# A minibinder for a Fur family transcriptional regulator

The target was a Fur family transcriptional regulator from Lachnospiraceae.

Target sequence: MEMIISFKSCEVIYMCQEERFQEVLNQLKKAGYRITEQRKLLLHIILNNEYSSCKEIYYAAKKQDDKVGIATVYRTVQLLEDMELIHKEMVVRI

Starting binder sequence: SILEQFMRFQREDFGLSDEEIDRHAEKARPVFAETARRAREAGLSEQEADDALEAAFNRLMVPVEAFAARKKNQ

Modelled complex:
Amino acid sequence: MEMIISFKSCEVIYMCQEERFQEVLNQLKKAGYRITEQRKLLLHIILNNEYSSCKEIYYAAKKQDDKVGIATVYRTVQLLEDMELIHKEMVVRI
Amino acid sequence: SILEQFMRFQREDFGLSDEEIDRHAEKARPVFAETARRAREAGLSEQEADDALEAAFNRLMVPVEAFAARKKNQ
Repeated sequence: MEMIISFKSCEVIYMCQEERFQEVLNQLKKAGYRITEQRKLLLHIILNNEYSSCKEIYYAAKKQDDKVGIATVYRTVQLLEDMELIHKEMVVRI
Repeated sequence: SILEQFMRFQREDFGLSDEEIDRHAEKARPVFAETARRAREAGLSEQEADDALEAAFNRLMVPVEAFAARKKNQ
């Protein structure tokens, strides 16, 4: 059983990809979250990959920045979920 | 807590058993505690302390990833 990330049904869902990225980035800044290049990369990957697990996000990010750590991925996903910007759902894969 | 996140991640993304998770968590517990203690003693900001804990999490995941890879190959 795998956890699949999907966007919550909210205002962010109806934005284009670039608007969605900028809105999420602004909310993170307002919350005091430090914005690094690795975190920007992860946000792009997470917001463009509706059905990705944390492992899939990590491997995609690692291909672009070899120094990305798995904890950065997991904690970014948890932060987005806590802010109600994404929703995790359990999906059975055949 | 960061230890709880560390344990949950092992179960959700690597599918490790409770025994395997507990084994790695017992090794990790003093490292997270020491990291938090040193950050406080050094007067680090909340963000700097969180960065230190994240770095420790990443280091502690290296043997977990290796263990999971060996399980797959068996």

All structures and binding effects described here were computed, and none was measured.

## The surface around the target's K55, I70 and A71

The first trial, D13E in helix 1 of the binder, left predicted affinity about the same. D13 had rested against the target's K55 and hydrogen-bonded to its backbone, whereas the longer glutamate only grazed S53, C54 and K55. Keeping a negative charge near the lysine may have made up for the looser fit. The starting design remained the current lead.

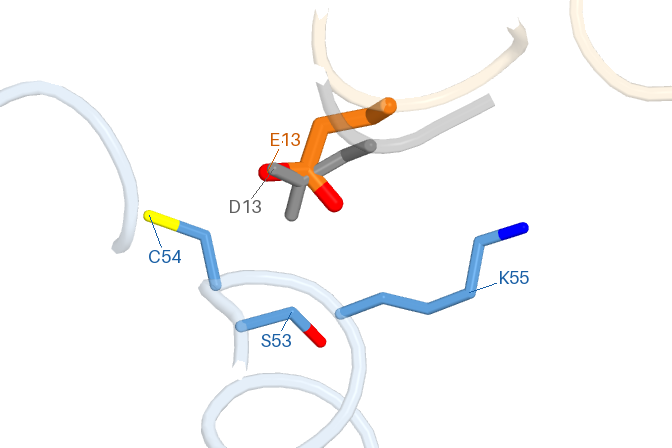
D13E is shown with the old side chain in gray, the new one in orange, and the target's S53, C54 and K55 in blue. These views use one predicted model apiece and draw its polar contacts as dashes; only those that persist from model to model count as bonds in the text.

Trial 2 made F57M in helix 3 and gave a far better predicted binder, which became the current lead. The phenylalanine had packed against the target's A71, and the methionine reached R75 as well. Elsewhere, the binder's N58 gained a hydrogen bond to the target's T72, and its Q47 shifted from the target's R34 to Y33. A flexible chain in place of a rigid ring may have let helix 3 settle more favorably in this particular design.

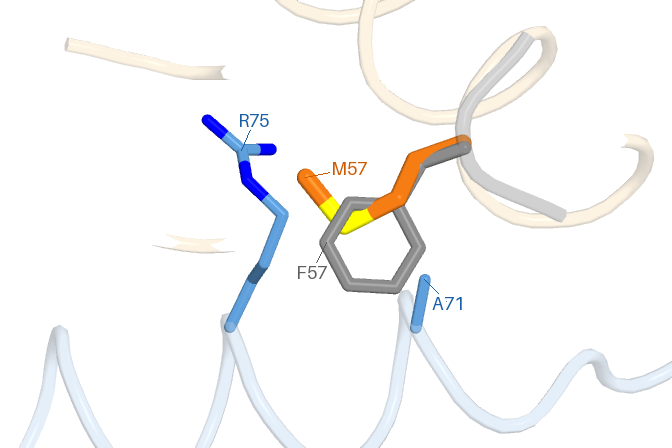
F57M is shown beside the target's A71 and R75.

With N58T, in trial 3, predicted affinity decreased sharply. From helix 3, N58 had lain against the target's G69 and A71, hydrogen-bonding to the backbone of I70, A71 and T72 and to the T72 side chain. The variant could not be placed reliably on the target. Threonine is shorter, branched and lacks an amide, so it probably could not reproduce this network.

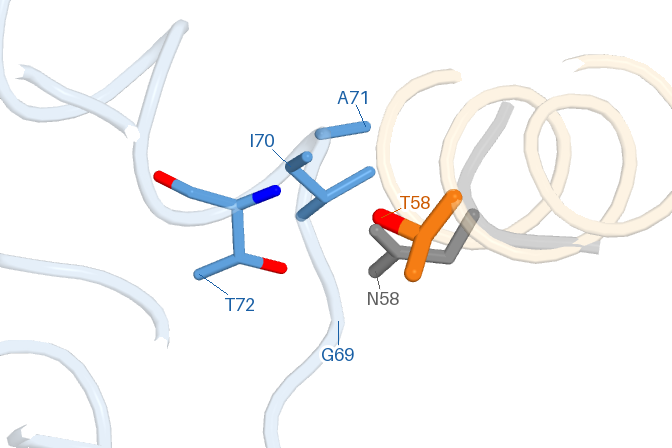
N58T is overlaid on the earlier design's pose, near the target's G69, I70, A71 and T72.

Trial 4 introduced E65I, farther along helix 3, and was predicted to be harmless but no help. The glutamate had only brushed the target's Y58 and I70. Isoleucine packed against both, while the binder's Q47 lost its contact with the target's Y33. The added nonpolar contact brought no evident net benefit, and the current lead kept E65.

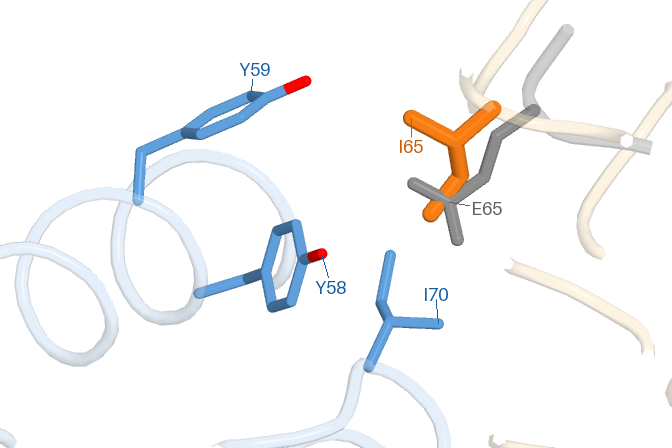
E65I appears with the target's Y58, Y59 and I70.

## The target's Y74 and the interface arginines

Trial 5 combined R8I in helix 1 with E54Y in helix 3, producing a far poorer predicted binder. R8 had hydrogen-bonded to the target's Q78. E54 had packed against the target's T72 and R75, with a hydrogen bond to the former and a salt bridge to the latter. No dependable model of the new complex emerged. Loss of the acid at position 54 was a plausible cause, although this trial could not separate the substitutions.

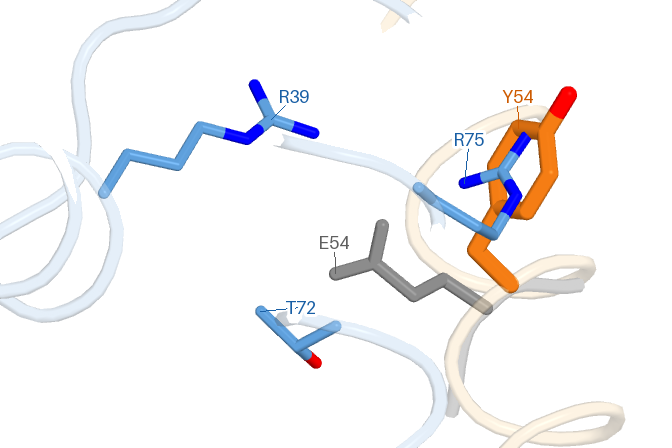
E54Y is superimposed on the earlier design's pose, with the target's R39, T72 and R75.

F9L in helix 1, the substitution in trial 6, was predicted to be helpful and was carried forward. In the preceding lead, F9 had contacted the target's Y74 and R75; leucine lay against I70 and Y74 instead. The binder's Q5 also came to rest on Y74, and its D13 exchanged a hydrogen bond to that tyrosine for one to the backbone of the target's C54. The smaller aliphatic side chain may have fitted the nonpolar surface of I70 and Y74 more comfortably.

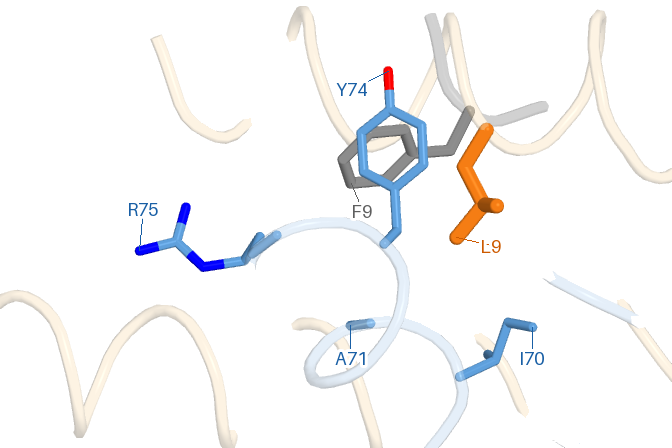
F9L is shown among the target's I70, A71, Y74 and R75.

In trial 7, D51W in helix 3 was predicted to be very harmful. D51 had formed salt bridges with the target's R34 and R39, and the tryptophan variant had no trustworthy bound arrangement. A bulky, neutral ring presumably left these arginines without their countercharge and may also have crowded them.

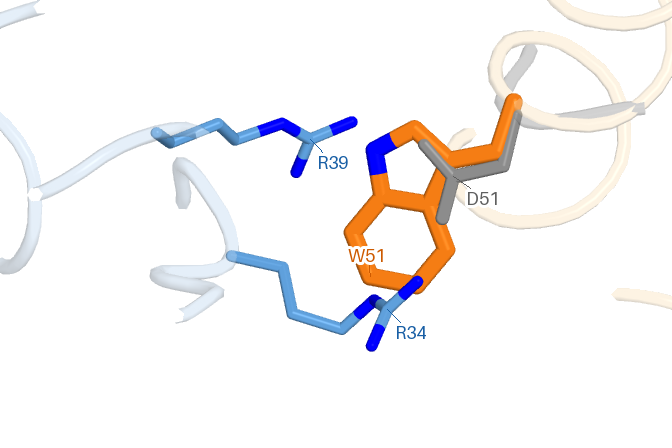
D51W is laid onto the earlier design's pose beside the target's R34 and R39.

Predicted affinity decreased in trial 8, which paired R8L with M57E. The binder's R8, by then hydrogen-bonded to the target's Y74, gave way to a leucine with no consistent contact. E57 still touched the target's A71, as methionine had, but brought a charge to that small nonpolar side chain. Hydrogen bonds from the binder's Q5 and D13 to the target's R75 and C54 backbone, respectively, also disappeared. Either substitution could have been responsible, and neither was kept.

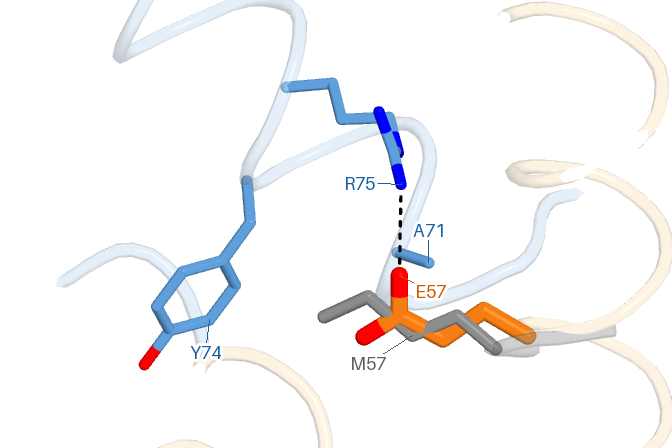
M57E appears next to the target's A71, Y74 and R75.

Trial 9 tested E54W, which made a poorer predicted binder. Tryptophan spread across the target's A71, Y74 and R75, but gave up the glutamate's hydrogen bond to T72 and salt bridge to R75. Other contacts rearranged: the binder's D51 traded the target's R34 for R75, its E12 paired with the target's K88, and its I2 and Q5 lost their interactions with R75. The new contacts apparently did not repay the loss of the old ones.

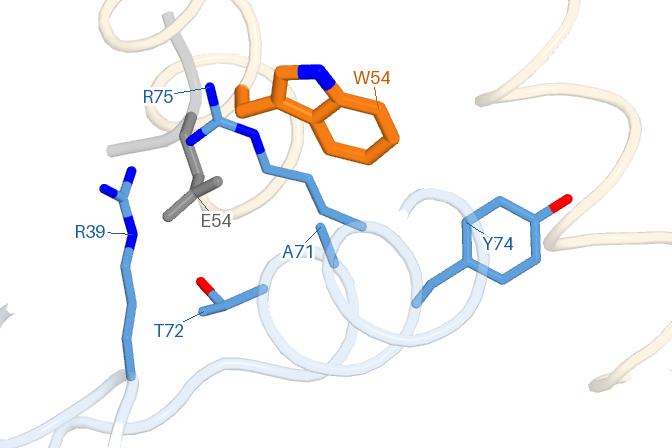
E54W is shown with the target's R39, A71, T72, Y74 and R75.

In trial 10, D51E made little difference to predicted affinity. Aspartate had bridged the target's R34 and R39, while glutamate paired with R34 alone. Set beside D51W, this suggested that having an acid here mattered more than its exact reach. The current lead retained D51.

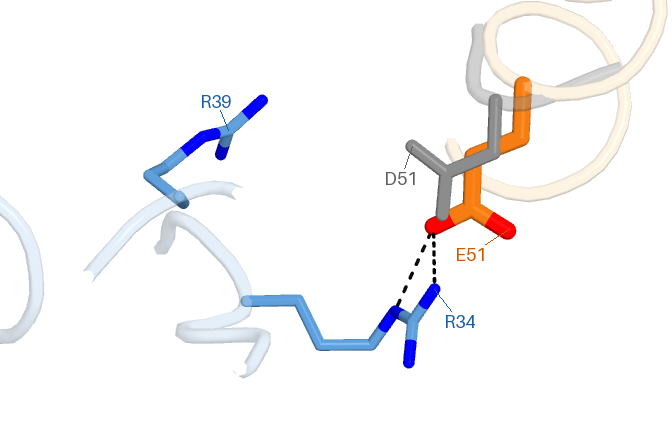
D51E is drawn beside the target's R34 and R39.

## The target's C54 region and the contacts along helix 3

Trial 11 brought together D13E and E65M, and predicted affinity increased. Both entered the current lead. D13 had hydrogen-bonded to the backbone of the target's C54 and, through its own backbone, to K55. E13 preserved these interactions, packed against C54 and also bonded to the K55 backbone. M65 settled on the target's I70, which E65 had only skimmed. Meanwhile, the binder's E12 gained a hydrogen bond to the target's Y74, and its Q5 moved its packing from Y74 to R75.

Neither substitution could be credited separately. D13E alone had been neutral in the starting design, and E65M was not tested by itself.

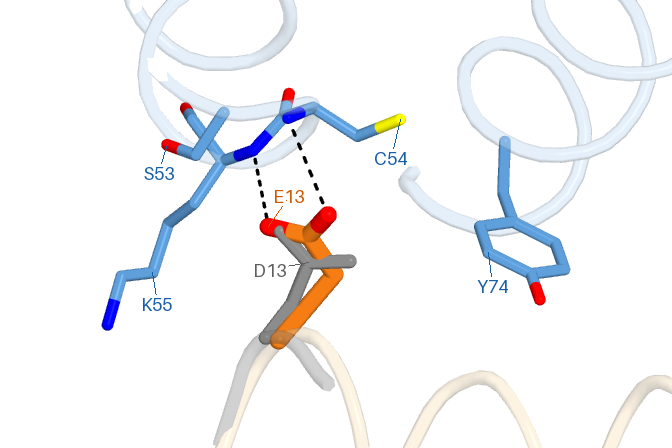
D13E is shown with the target's S53, C54, K55 and Y74.

D51E was applied to the new lead in trial 12, where it was predicted to be harmless, with no gain. Once more the salt bridge to the target's R34 survived and that to R39 did not. The binder's Q5 also stopped packing against the target's R75. Either acid therefore seemed acceptable in both settings, and aspartate stayed.

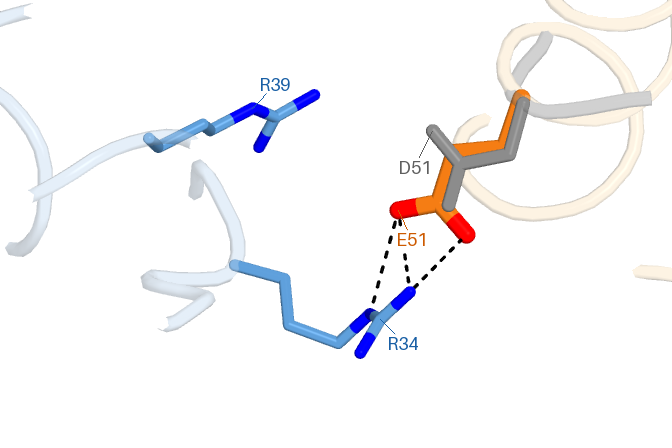
D51E appears with the target's R34 and R39.

Trial 13 made E13Y and M57W together, a pair predicted to be harmful. Y13 lay against the target's S53, C54, K55 and Y74 but made none of the glutamate's hydrogen bonds. W57 extended from the target's A71 onto Y74 and R75, while the binder's I2 and Q5 lost hold of R75. The cost may have come from the missing hydrogen bonds, from tryptophan displacing helix 1 contacts, or from both.

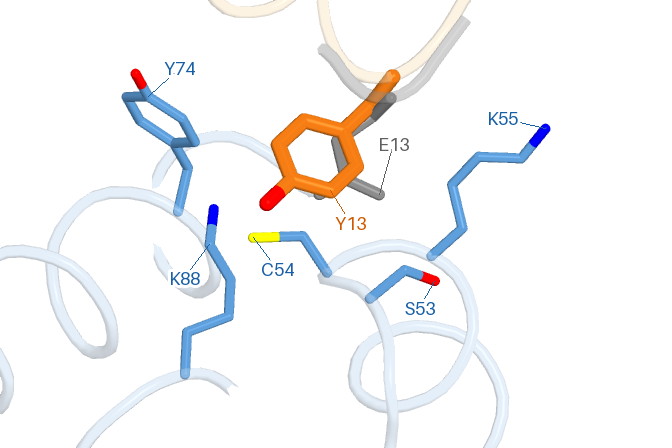
E13Y is drawn among the target's S53, C54, K55, Y74 and K88.

After E12L in helix 1, in trial 14, predicted affinity was essentially unchanged. The hydrogen bond from E12 to the target's Y74 was replaced by a glancing leucine contact, and the binder's Q47 regained contact with the target's Y33. That hydrogen bond appeared dispensable, perhaps because water could serve the tyrosine equally well. The substitution was not adopted.

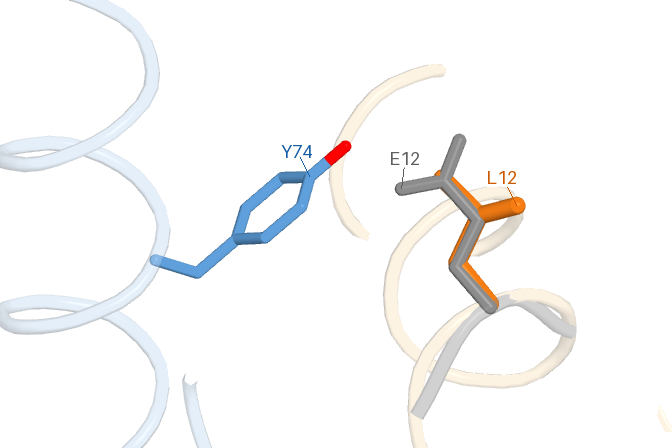
E12L is shown next to the target's Y74.

Trial 15 examined E13Y alone and yielded a poorer predicted binder. Tyrosine packed against the target's C54 and Y74, but the hydrogen bonds to C54 and K55 were lost, along with that between the binder's E12 and the target's Y74. Added packing by the binder's Q5 and M57 did not compensate. Since E12L had been tolerated, the bonds made by E13 itself were the likelier loss, consistent with a carboxylate being a good partner for backbone NH groups.

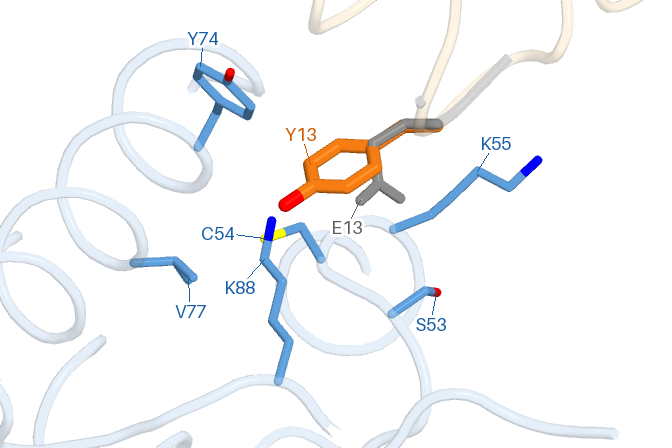
E13Y appears with the target's S53, C54, K55, Y74, V77 and K88.

## The side chains facing the target's R75

Q5D in helix 1, tested in trial 16, was predicted to be neutral. Glutamine had both hydrogen-bonded to the target's R75 and packed against it, and the shorter aspartate formed a salt bridge instead. These ways of engaging the arginine seemed roughly equivalent, and the current lead kept Q5.

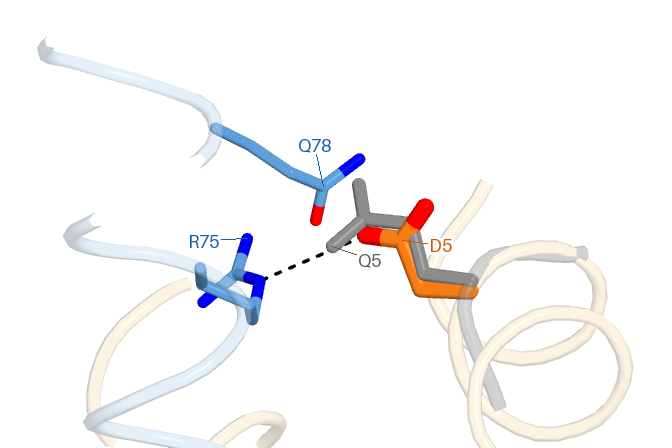
Q5D is shown beside the target's R75 and Q78.

Trial 17 restored the starting residue with M57F, and predicted affinity stayed about level, so methionine remained. Phenylalanine touched the target's R75 in addition to A71, while the binder's Q5 lost its packing on R75. The contacts did not explain why the opposite substitution had mattered so much in trial 2. Positions 9, 13 and 65 had changed in between, so the advantage of methionine may have depended on its surroundings.

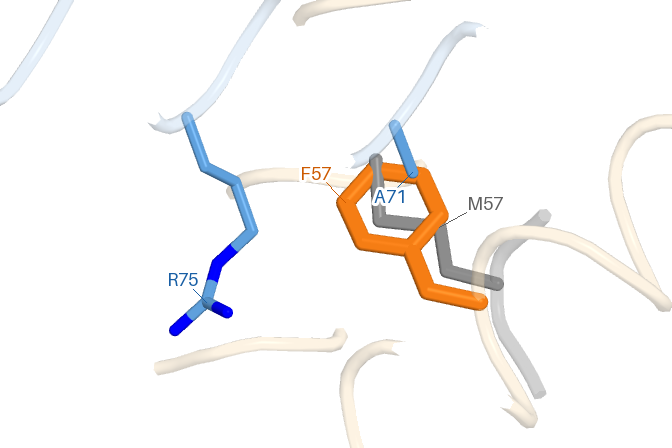
M57F is drawn with the target's A71 and R75.

In trial 18, E54A gave a much poorer predicted binder. Alanine still touched the target's R75 but had no salt bridge to it and no contact with T72. The binder's N58, a helical turn away, also lost its hydrogen bond to the backbone of the target's I70. Because a small replacement fared badly as well as a large one, the glutamate's polar interactions probably mattered in their own right.

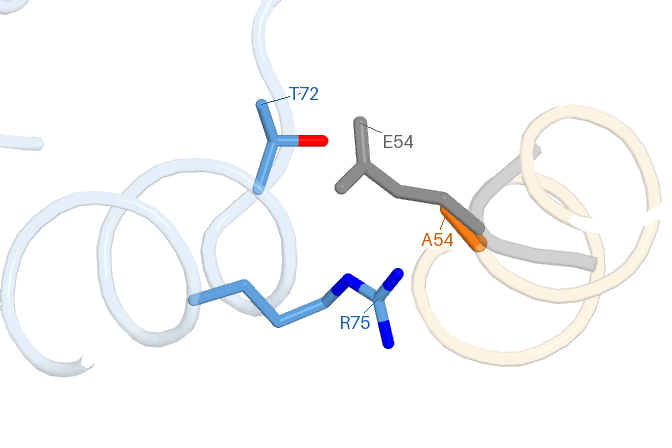
E54A appears beside the target's T72 and R75.

E54P, in trial 19, caused a large decrease in predicted affinity. The variant's position on the target was too uncertain for contacts to be assigned. Proline removed the carboxylate that had engaged the target's T72 and R75 and, lacking a backbone NH, may also have distorted helix 3. The current lead was unchanged.

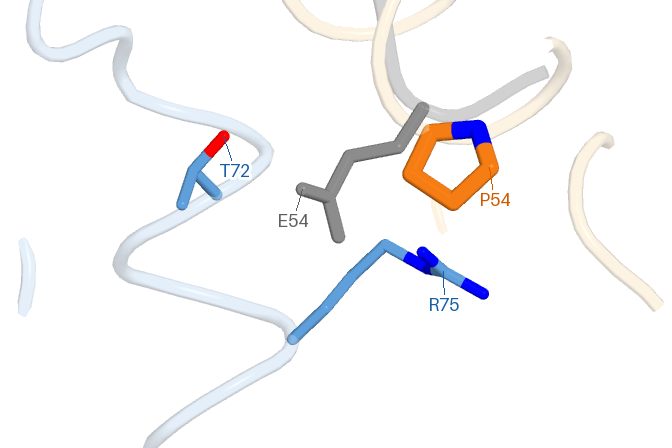
E54P is overlaid on the earlier design's pose, with the target's T72 and R75.

## The interface as a whole

The best design overall was the lead from trial 11. It carried F9L, D13E, F57M and E65M, had a confidently modelled interface, and was a far better predicted binder than the start.

Final binder sequence: SILEQFMRLQREEFGLSDEEIDRHAEKARPVFAETARRAREAGLSEQEADDALEAAMNRLMVPVMAFAARKKNQ

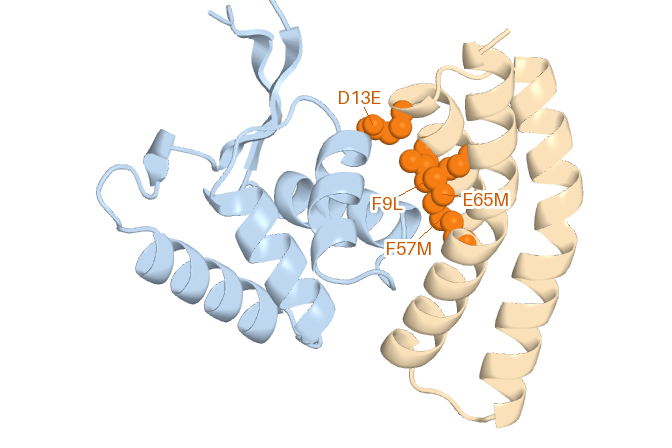
The whole final complex is shown with the target in pale blue, the binder in pale orange, and the side chains that differ from the start as orange spheres.

On helix 3 of the binder, the predictions favored specific polar side chains: an acid of either length at position 51 for the target's R34, glutamate at 54 for T72 and R75, and asparagine at 58 for the backbone from I70 to T72. On helix 1, they favored an acid at 13 beside the backbone of the target's C54 and K55.

Around these anchors, they favored moderately sized nonpolar side chains. Leucine at binder position 9 covered the target's I70 and Y74, and methionine at 57 covered A71, although phenylalanine at 57 did about as well in the final setting. Methionine at 65 reached I70 but was seen to help only as part of a pair with D13E. Binder positions 5 and 12 tolerated the substitutions tried, while the contacts of I2, F14, D50 and M61 went untested.

The predictions argued against aromatic rings in place of the binder's acids at 13, 51 or 54, against alanine or proline at 54, and against threonine at 58. Wherever it could be modelled, broader packing did not make up for losing the hydrogen bonds and salt bridges of these anchors.